Designing a minibinder for an isochorismatase-like domain-containing protein

The site on this target, an isochorismatase-like domain-containing protein, poses an awkward chemical problem. Its loops and helix ends offer acidic side chains, asparagines and exposed backbone, all of which interact well with water. A binder has to replace that water with partners that are at least as good.

Target sequence: MVLLVVDTQKALVNDELYNYNEFIDNIQLLIKKARENNVEVIYVVHDDGNGSGLTKGTDGFEVFEKFKPLSNEKLFVKSVNSAFKDTGLVEYLAENNEKDIIIVGLQTDKCINATVISGFEYGFNLIVPAFANSTINNNYMDSQKSYRYYNEFMWHERYAECISIEETIKRMDS

Starting binder, a helical protein of 79 residues: GSALVRLFLFIFSSLLALANEGSSLYRFLRRQLRMYNRIRKQAREDGASDGEIDEELRQFSARAFRKLPRYIARAAKEQ

Predicted complex (target, then binder):
């Protein structure tokens, strides 16, 4: 079992996110509990290449300070929405015989959705903890409706187990 | 290092050699040994003292031992 922390980069972490304070607190708790249970914490960051806020080498590209990786923790770089496409992450998980992935981070309707769907197609067992992914408003849905659409309808029992923080922590201890 | 760390390495390596490769016990043991080795390697590369490395690995080993009985019980049911 691994905890996958997706795109929690400084440029994307701000108070426009649905349920911002709880989202921050929940990810901090999950990282702490993963480390306390010898569950590997793996980071994925997006490099947009062309200076649109997520360019490698900029401050906005860096992982949000409250989620800072330990020096022994793996970080993978992606250039598309899925955390699995051409990142080496699939190969790393297969080499280490890891099949269970807890997915947290940003953004619910973009990189998290792409990662959930593609992870399911690779045959991984996915856990999506409640209120540990988030997004902002888009042209079709406000951030709350977008969050609920994916976590309560699109993913749940179809692509992933969408369960509470408490239940997720129990699964880390198992 | 500490006695707990030496016991961890002995017990987990010995059980790994005996565990069925398809079992949850095998995957658990292999993961703990892999994480142990990476923590040690990275701590040395970061310039940590032997005492700092020993303490971190002791805490890791204690956490691994806390989980071990559950995986042994699962392996008995999988037979």
């Amino acid at each position: 079992m691994v905890l996958l922390v997706v795109d929690t980069q400084k440029a994307l972490v701000n108070d426009e996110l649905y349920n911002y304070n709880e989202f921050i607190d929940n990810i901090q708790l999950l990282i702490k509990k993963a480390r306390e249970n010898n569950v590997e914490v793996i980071y994925v960051v997006h490099d947009d290449g062309n200076g649109s806020g997520l360019t490698k080498g900029t401050d906005g590209f860096e992982v949000f300070e409250k989620f800072k990786p330990l020096s022994n923790e793996k970080l993978f770089v992606k250039s598309v929405n899925s955390a699995f496409k051409d990142t080496g992450l699939v190969e790393y998980l297969a080499e280490n015989n890891e099949k269970d992935i807890i997915i947290v981070g940003l953004q619910t309707d973009k990189c998290i959705n792409a990662t959930v769907i593609s992870g399911f197609e690779y045959g991984f067992n996915l856990i999506v903890p409640a209120f540990a992914n988030s997004t902002i408003n888009n042209n079709y849905m406000d951030s709350q409706k977008s969050y609920r659409y994916y976590n309560e309808f699109m993913w749940h029992e179809r692509y992933a187990e969408c369960i509470s923080i408490e239940e997720t922590i129990k699964r880390m201890d198992s | 290092g500490s006695a707990l760390v030496r016991l961890f390495l002995f017990i987990f390596s010995s059980l790994l050699a005996l565990a069925n490769e398809g079992s949850s016990l095998y995957r658990f043991l292999r993961r703990q040994l892999r994480m142990y080795n990476r923590i040690r390697k990275q701590a040395r590369e970061d310039g940590a003292s032997d005492g700092e490395i020993d303490e971190e690995l002791r805490q890791f080993s204690a956490r691994a031992f806390r989980k071990l009985p559950r995986y042994i019980a699962r392996a008995a049911k999988e037979q």

Every structure and binding outcome here is a computer model's prediction about the interface, with nothing measured. Each round makes substitutions in the reference, the best design so far, and is judged against it.

1. Binder R44, in helix 2, has no lasting contact with the target. Is binding up, down or flat after R44K? Prediction: flat, so the starting design remains the reference. The lysine finds no partner either, which probably explains the indifference.

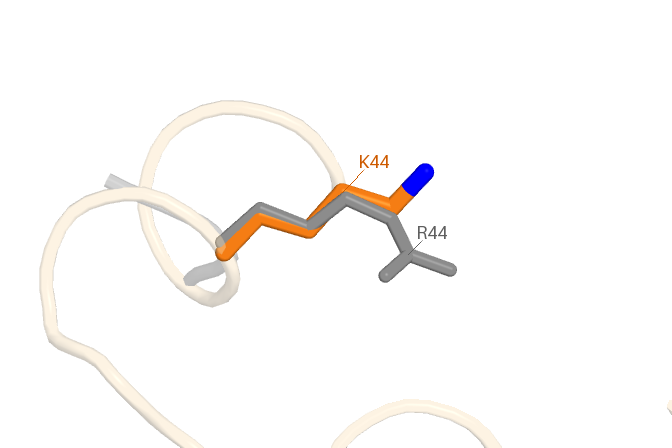
The R44K site, with the old side chain gray and the new one orange; target residues, blue in close-ups, are too distant to appear here. Here and below, any dashes link polar atoms that lie close in one sampled model; the description keeps to bonds found in a majority of the models.

2. Binder R38 forms a salt bridge with target E40, hydrogen-bonds to Y92 and the N72 backbone, and rests against K74. Binder R70 holds target D173 by both charge and backbone. Should R38Q+R70S keep, gain or lose binding? Prediction: likely to keep it, and the reference stands. Q38 retains only the Y92 bond, while S70 grazes target S174. Neither salt bridge seems essential, though new bonds from binder R31 and Q32 to the target's N38 backbone may compensate.

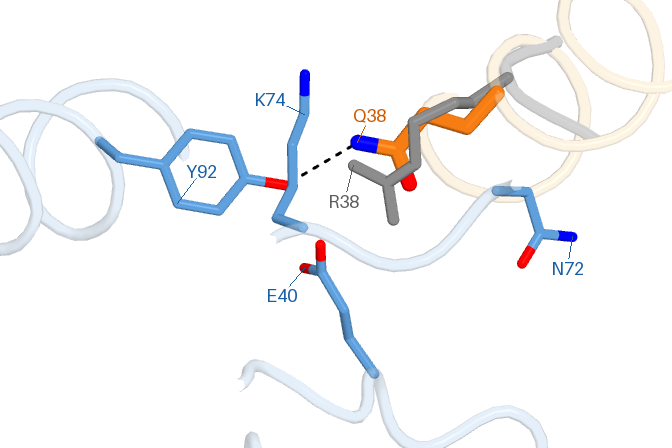
R38Q with target E40, N72, K74 and Y92.

3. Binder R63 hydrogen-bonds to target N38 and the R35 backbone and leans on E36, while binder R70 pairs with target D173. Does R63K+R70Q damage binding? Prediction: it does, and the pair is dropped. K63 touches E36 and N38 without hydrogen bonds, and Q70 keeps the D173 backbone bond but loses the salt bridge. Since round 2 tolerates losing R70, the likelier cause is the loss of R63's branched, hydrogen-donating tip.

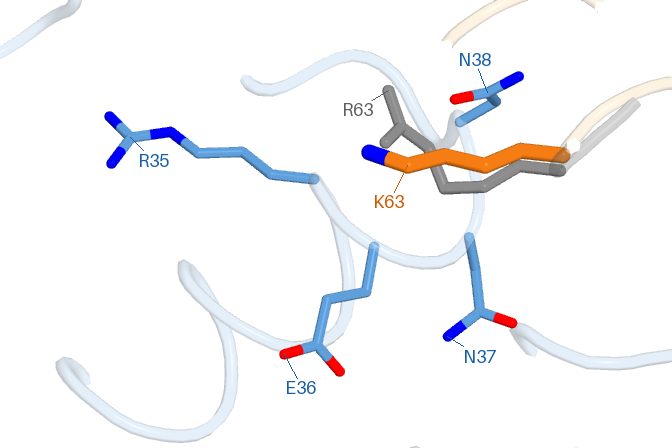
R63K with target R35, E36, N37 and N38.

4. Binder M35 lies against target N38 and E40 from the middle of helix 2. Is the M35Y variant a weaker or stronger partner? Prediction: much weaker, it appears, and it is discarded. The model cannot place this binder reliably, so there are no new contacts to read. A rigid aromatic ring may not fit where flexible methionine does.

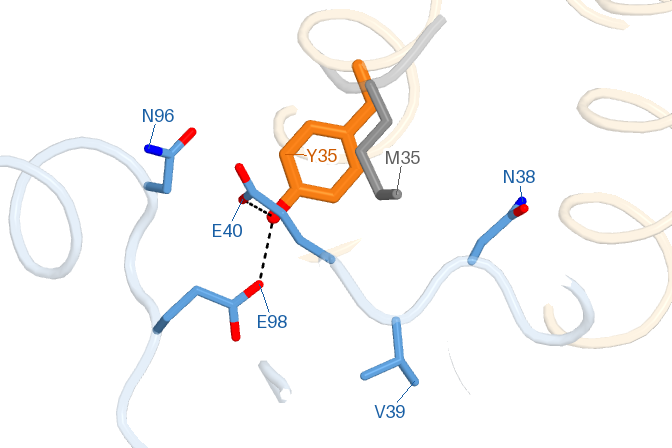
M35Y with target N38, V39, E40, N96 and E98.

5. Binder R30 hydrogen-bonds to the target's E95 backbone. Binder R34 forms salt bridges with target E40 and E98 and hydrogen bonds with Y92 and N96. Up, down or flat after R30I+R34A? Prediction: far down, leaving the reference unchanged. No dependable bound arrangement emerges. Neither new side chain can hydrogen-bond, and R34's richer network makes it the likelier loss, although the pair cannot be separated.

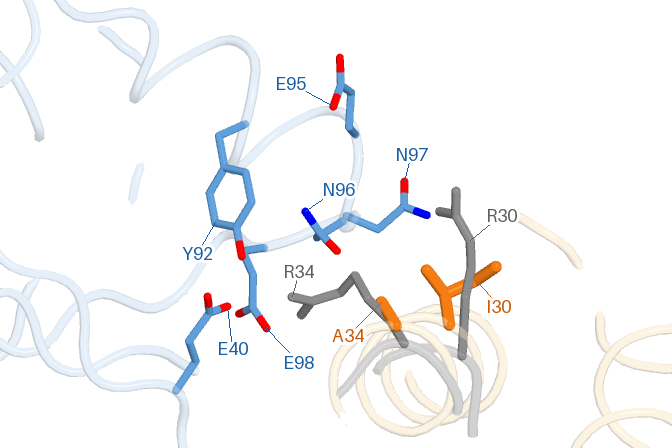
R30I+R34A with target E40, Y92, E95, N96, N97 and E98.

6. Binder Q42 sits against target S71 and N72, and binder R74 only brushes target S174. Should Q42G+R74K keep, gain or lose binding? Prediction: likely to lose it, so neither is kept. G42 scarcely reaches the loop, and K74 stays peripheral. Glycine plausibly costs both packing and helix stability.

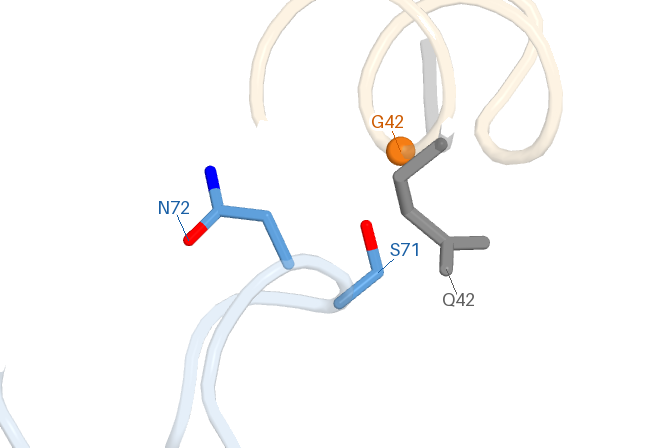
Q42G with target S71 and N72.

7. Does R74Y, at that same glancing contact between helix 3 and target S174, damage binding? Prediction: it doesn't; binding is stable and the reference stays. Tyrosine also just skims S174, suggesting that this position contributes little. Binder R38 loses its bond to the target's N72 backbone at no evident cost.

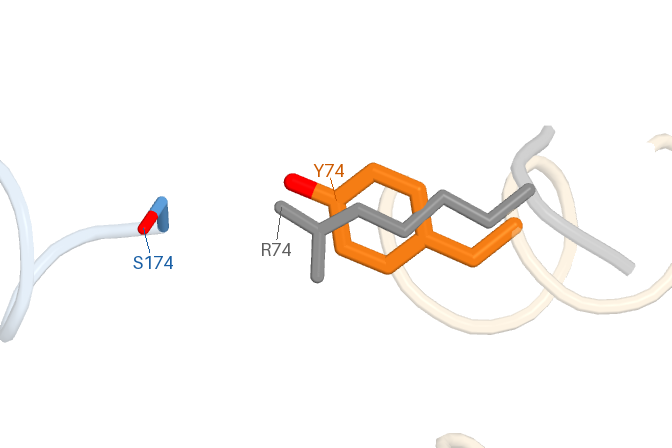
R74Y with target S174.

8. Binder F60 rests on target N38 and hydrogen-bonds to it through its own backbone, while binder R74 sits at the fringe by target S174. Is F60L+R74D a weaker or stronger partner? Prediction: far weaker, and it is set aside. The modelled complex is too uncertain to interpret. Leucine may fail to replace the ring's broad surface, or aspartate may be repelled by this acidic site.

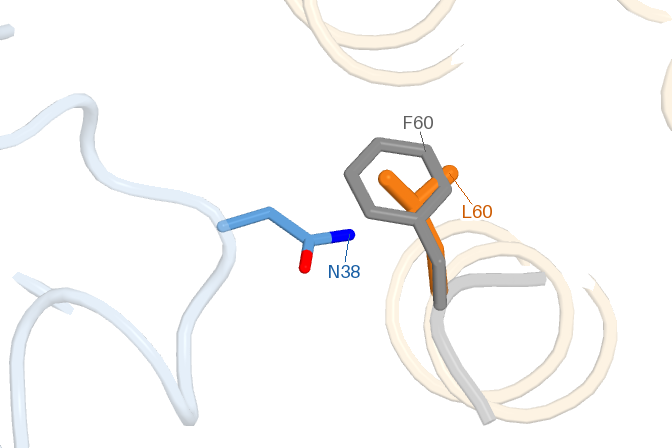
F60L with target N38.

9. Binder D46, at the end of helix 2, hydrogen-bonds to target S71. Is binding up, down or flat after D46T? Prediction: down, so aspartate stays. Threonine makes only faint contact with S71 and the bond disappears. A carboxylate is probably better placed to accept a hydrogen bond here.

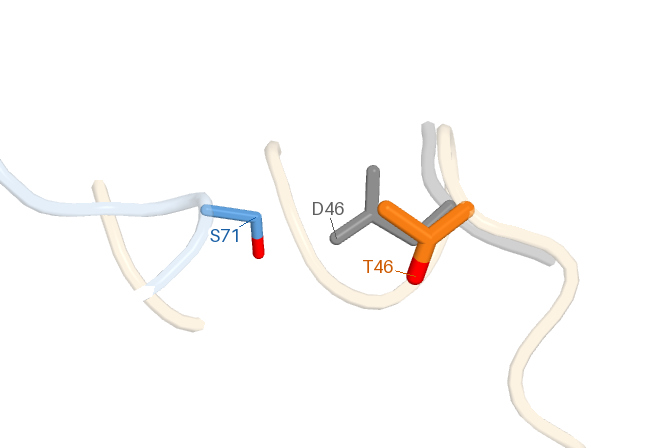
D46T with target S71.

10. Binder R31, in helix 2, forms a salt bridge with target E98. Should R31Q keep, gain or lose binding? Prediction: likely to gain a great deal, and this becomes the reference. Q31 hydrogen-bonds to target E98 and the M1 backbone, while binder Q32 adds packing and a bond to the backbone of target N38. A shorter amide, able to both donate and accept hydrogen bonds, may let this arginine-rich helix settle more comfortably.

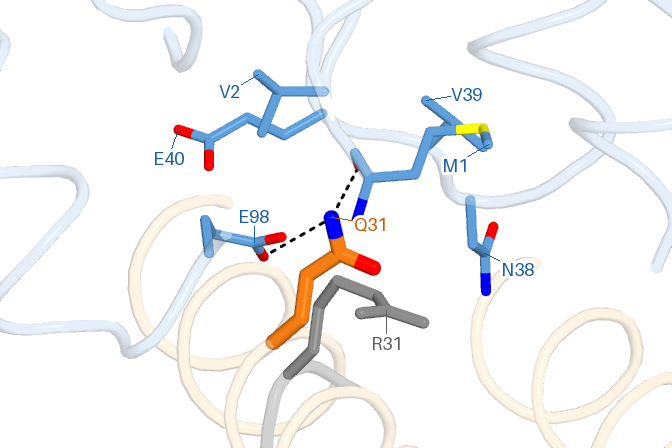
R31Q with target M1, V2, N38, V39, E40 and E98.

11. Binder L4, in helix 1, makes no persistent contact with the target. Does L4I damage binding? Prediction: it doesn't; binding holds level, and the reference is unchanged. Isoleucine also stays out of the interface, so the target presumably sees little difference.

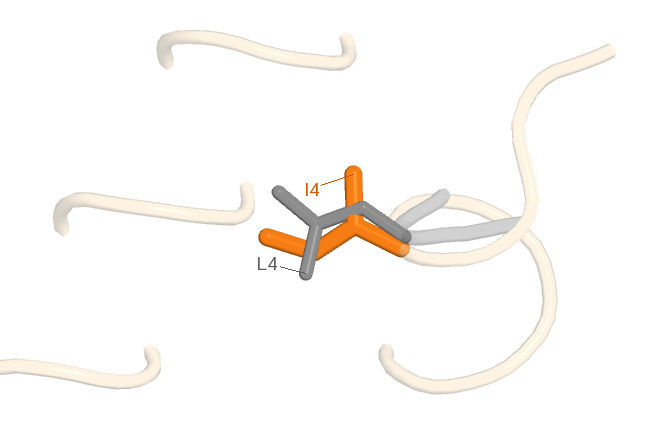
The L4I site, with no target residue near enough to show.

12. Binder A62 lies in helix 3 without engaging the target. Is A62K a weaker or stronger partner? Prediction: apparently neither, so alanine stays. The lysine finds no regular partner, suggesting that extra positive charge alone is not enough.

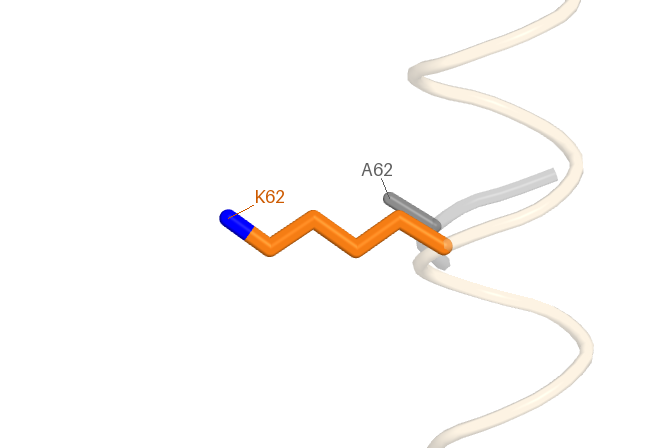
The A62K site, with no target residue within drawing range.

13. Binder D46 bonds to target S71, and binder R70 grips target D173. Up, down or flat after D46P+R70K? Prediction: sharply down, and both are dropped. K70 preserves the salt bridge and backbone bond, but P46 lets go of S71. Binder I39 also loses target N72, and binder R66 loses target E36 and N37. Proline, which lacks a backbone NH, may distort the end of helix 2.

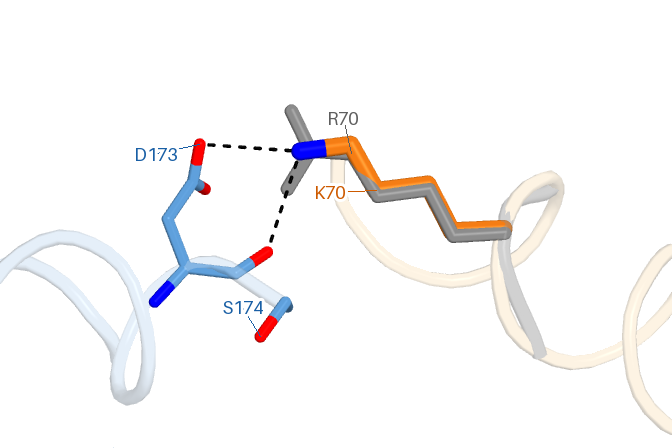
R70K with target D173 and S174.

14. Binder R38 pairs with target E40, bonds to Y92 and touches N72 and K74, while binder Q42 lies against target S71 and N72. Should R38N+Q42A keep, gain or lose binding? Prediction: likely a large gain, and both join R31Q in the reference. Binder N38 keeps only the Y92 bond, and A42 still nestles against the loop. Binder R34 trades its salt bridge with target E98 for one with E95, binder R30 gains a bond to target N96, and binder Q31 loses its bond to E98. Smaller side chains may let the helix reseat, with alanine preserving packing that glycine could not, but neither substitution can be credited alone.

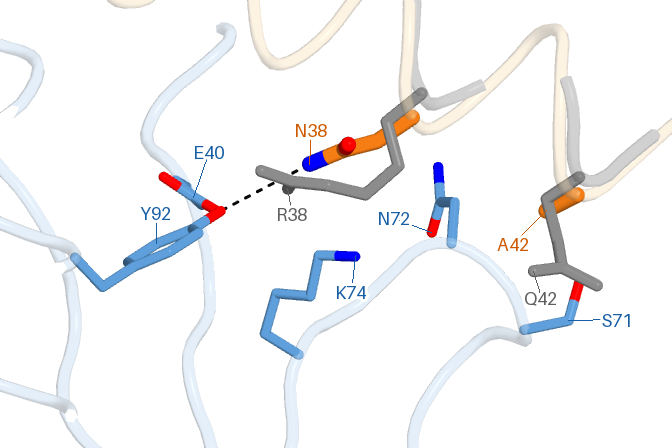
R38N+Q42A with target E40, S71, N72, K74 and Y92.

15. Binder R63 touches target E36 and hydrogen-bonds to target N38, while binder R74 skims target S174. Does R63Q+R74I damage binding? Prediction: it does, and the reference holds. Q63 bonds to the E36 backbone instead of N38, I74 is out of contact, and the recent gains at binder R30 and R34 are undone. Together with round 3, this points to a preference for arginine at 63, though neither round isolates it.

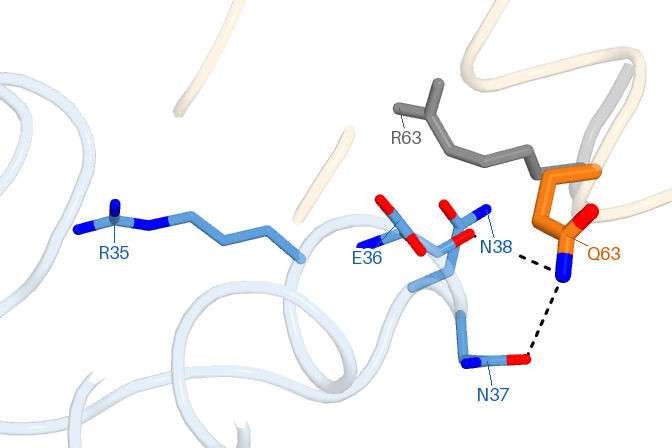
R63Q with target R35, E36, N37 and N38.

16. Binder Q31 now only brushes target M1, V2, E40, N96 and E98, and binder A48 sits in a loop off the interface. Is Q31R+A48K a weaker or stronger partner? Prediction: weaker, it appears, so it is not kept. K48 finds no partner, R31 regains its E98 salt bridge, and binder R34 switches from target E95 back to E98. Read alongside round 10, this suggests that glutamine's value lies partly in avoiding arginine's bulk or charge.

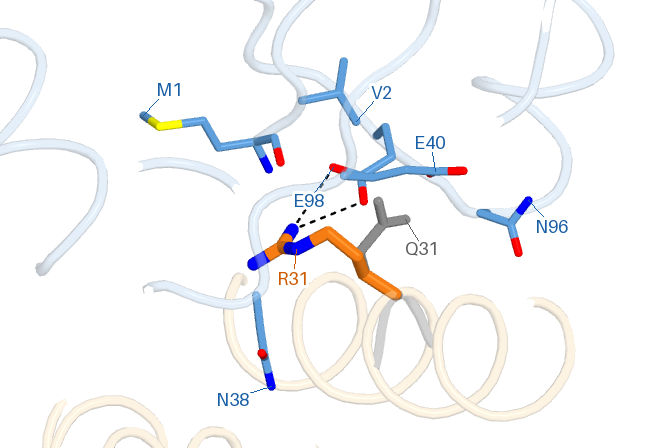
Q31R with target M1, V2, N38, E40, N96 and E98.

17. Binder D46 still hydrogen-bonds to target S71. Is binding up, down or flat after D46P alone? Prediction: down, and aspartate is retained. Proline makes no lasting contact, and as with threonine, the missing S71 bond is a likely cause. The fall is smaller than in round 13, but the reference has changed, so the difference cannot be pinned on R70K.

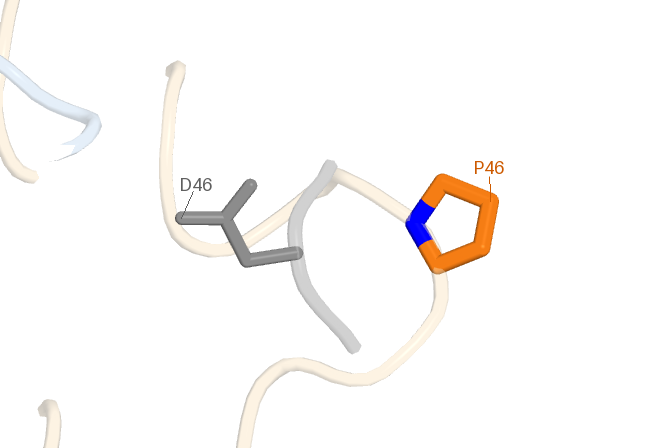
D46P with the old binder overlaid on the new pose and no target residue close enough to draw.

The best design overall is R31Q+R38N+Q42A, which has a confidently modelled interface and is predicted to bind far better than the start.

Final sequence: GSALVRLFLFIFSSLLALANEGSSLYRFLRQQLRMYNNIRKAAREDGASDGEIDEELRQFSARAFRKLPRYIARAAKEQ

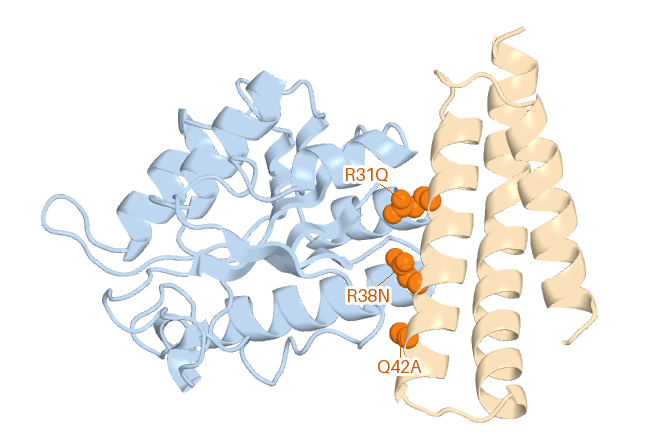
The final complex, with the target pale blue, the binder pale orange and the side chains that differ from the start as orange spheres.

The predictions favor a binder that meets this target's asparagines and exposed backbone with well-placed hydrogen bonds. On helix 2, that means arginines at 30 and 34 facing the target's Y92 to N96 stretch, flexible methionine at 35 over target N38 to E40, and aspartate at 46 for target S71. On helix 3, they favor keeping phenylalanine at 60 and arginine at 63, which join binder Q32 around target N38. The evidence for 30, 34, 60 and 63 comes only from paired substitutions. Binder R66, K67, R70 and Y71 line the target's C-terminal end, though R70 appears replaceable and the others are untested.

Elsewhere on helix 2, the predictions favor shorter, neutral side chains: glutamine at 31, and asparagine at 38 together with alanine at 42. They argue against tyrosine at 35, threonine or proline at 46, and probably glycine at 42. Even on this acidic surface, an extra positive charge or salt bridge is no guarantee of better predicted binding.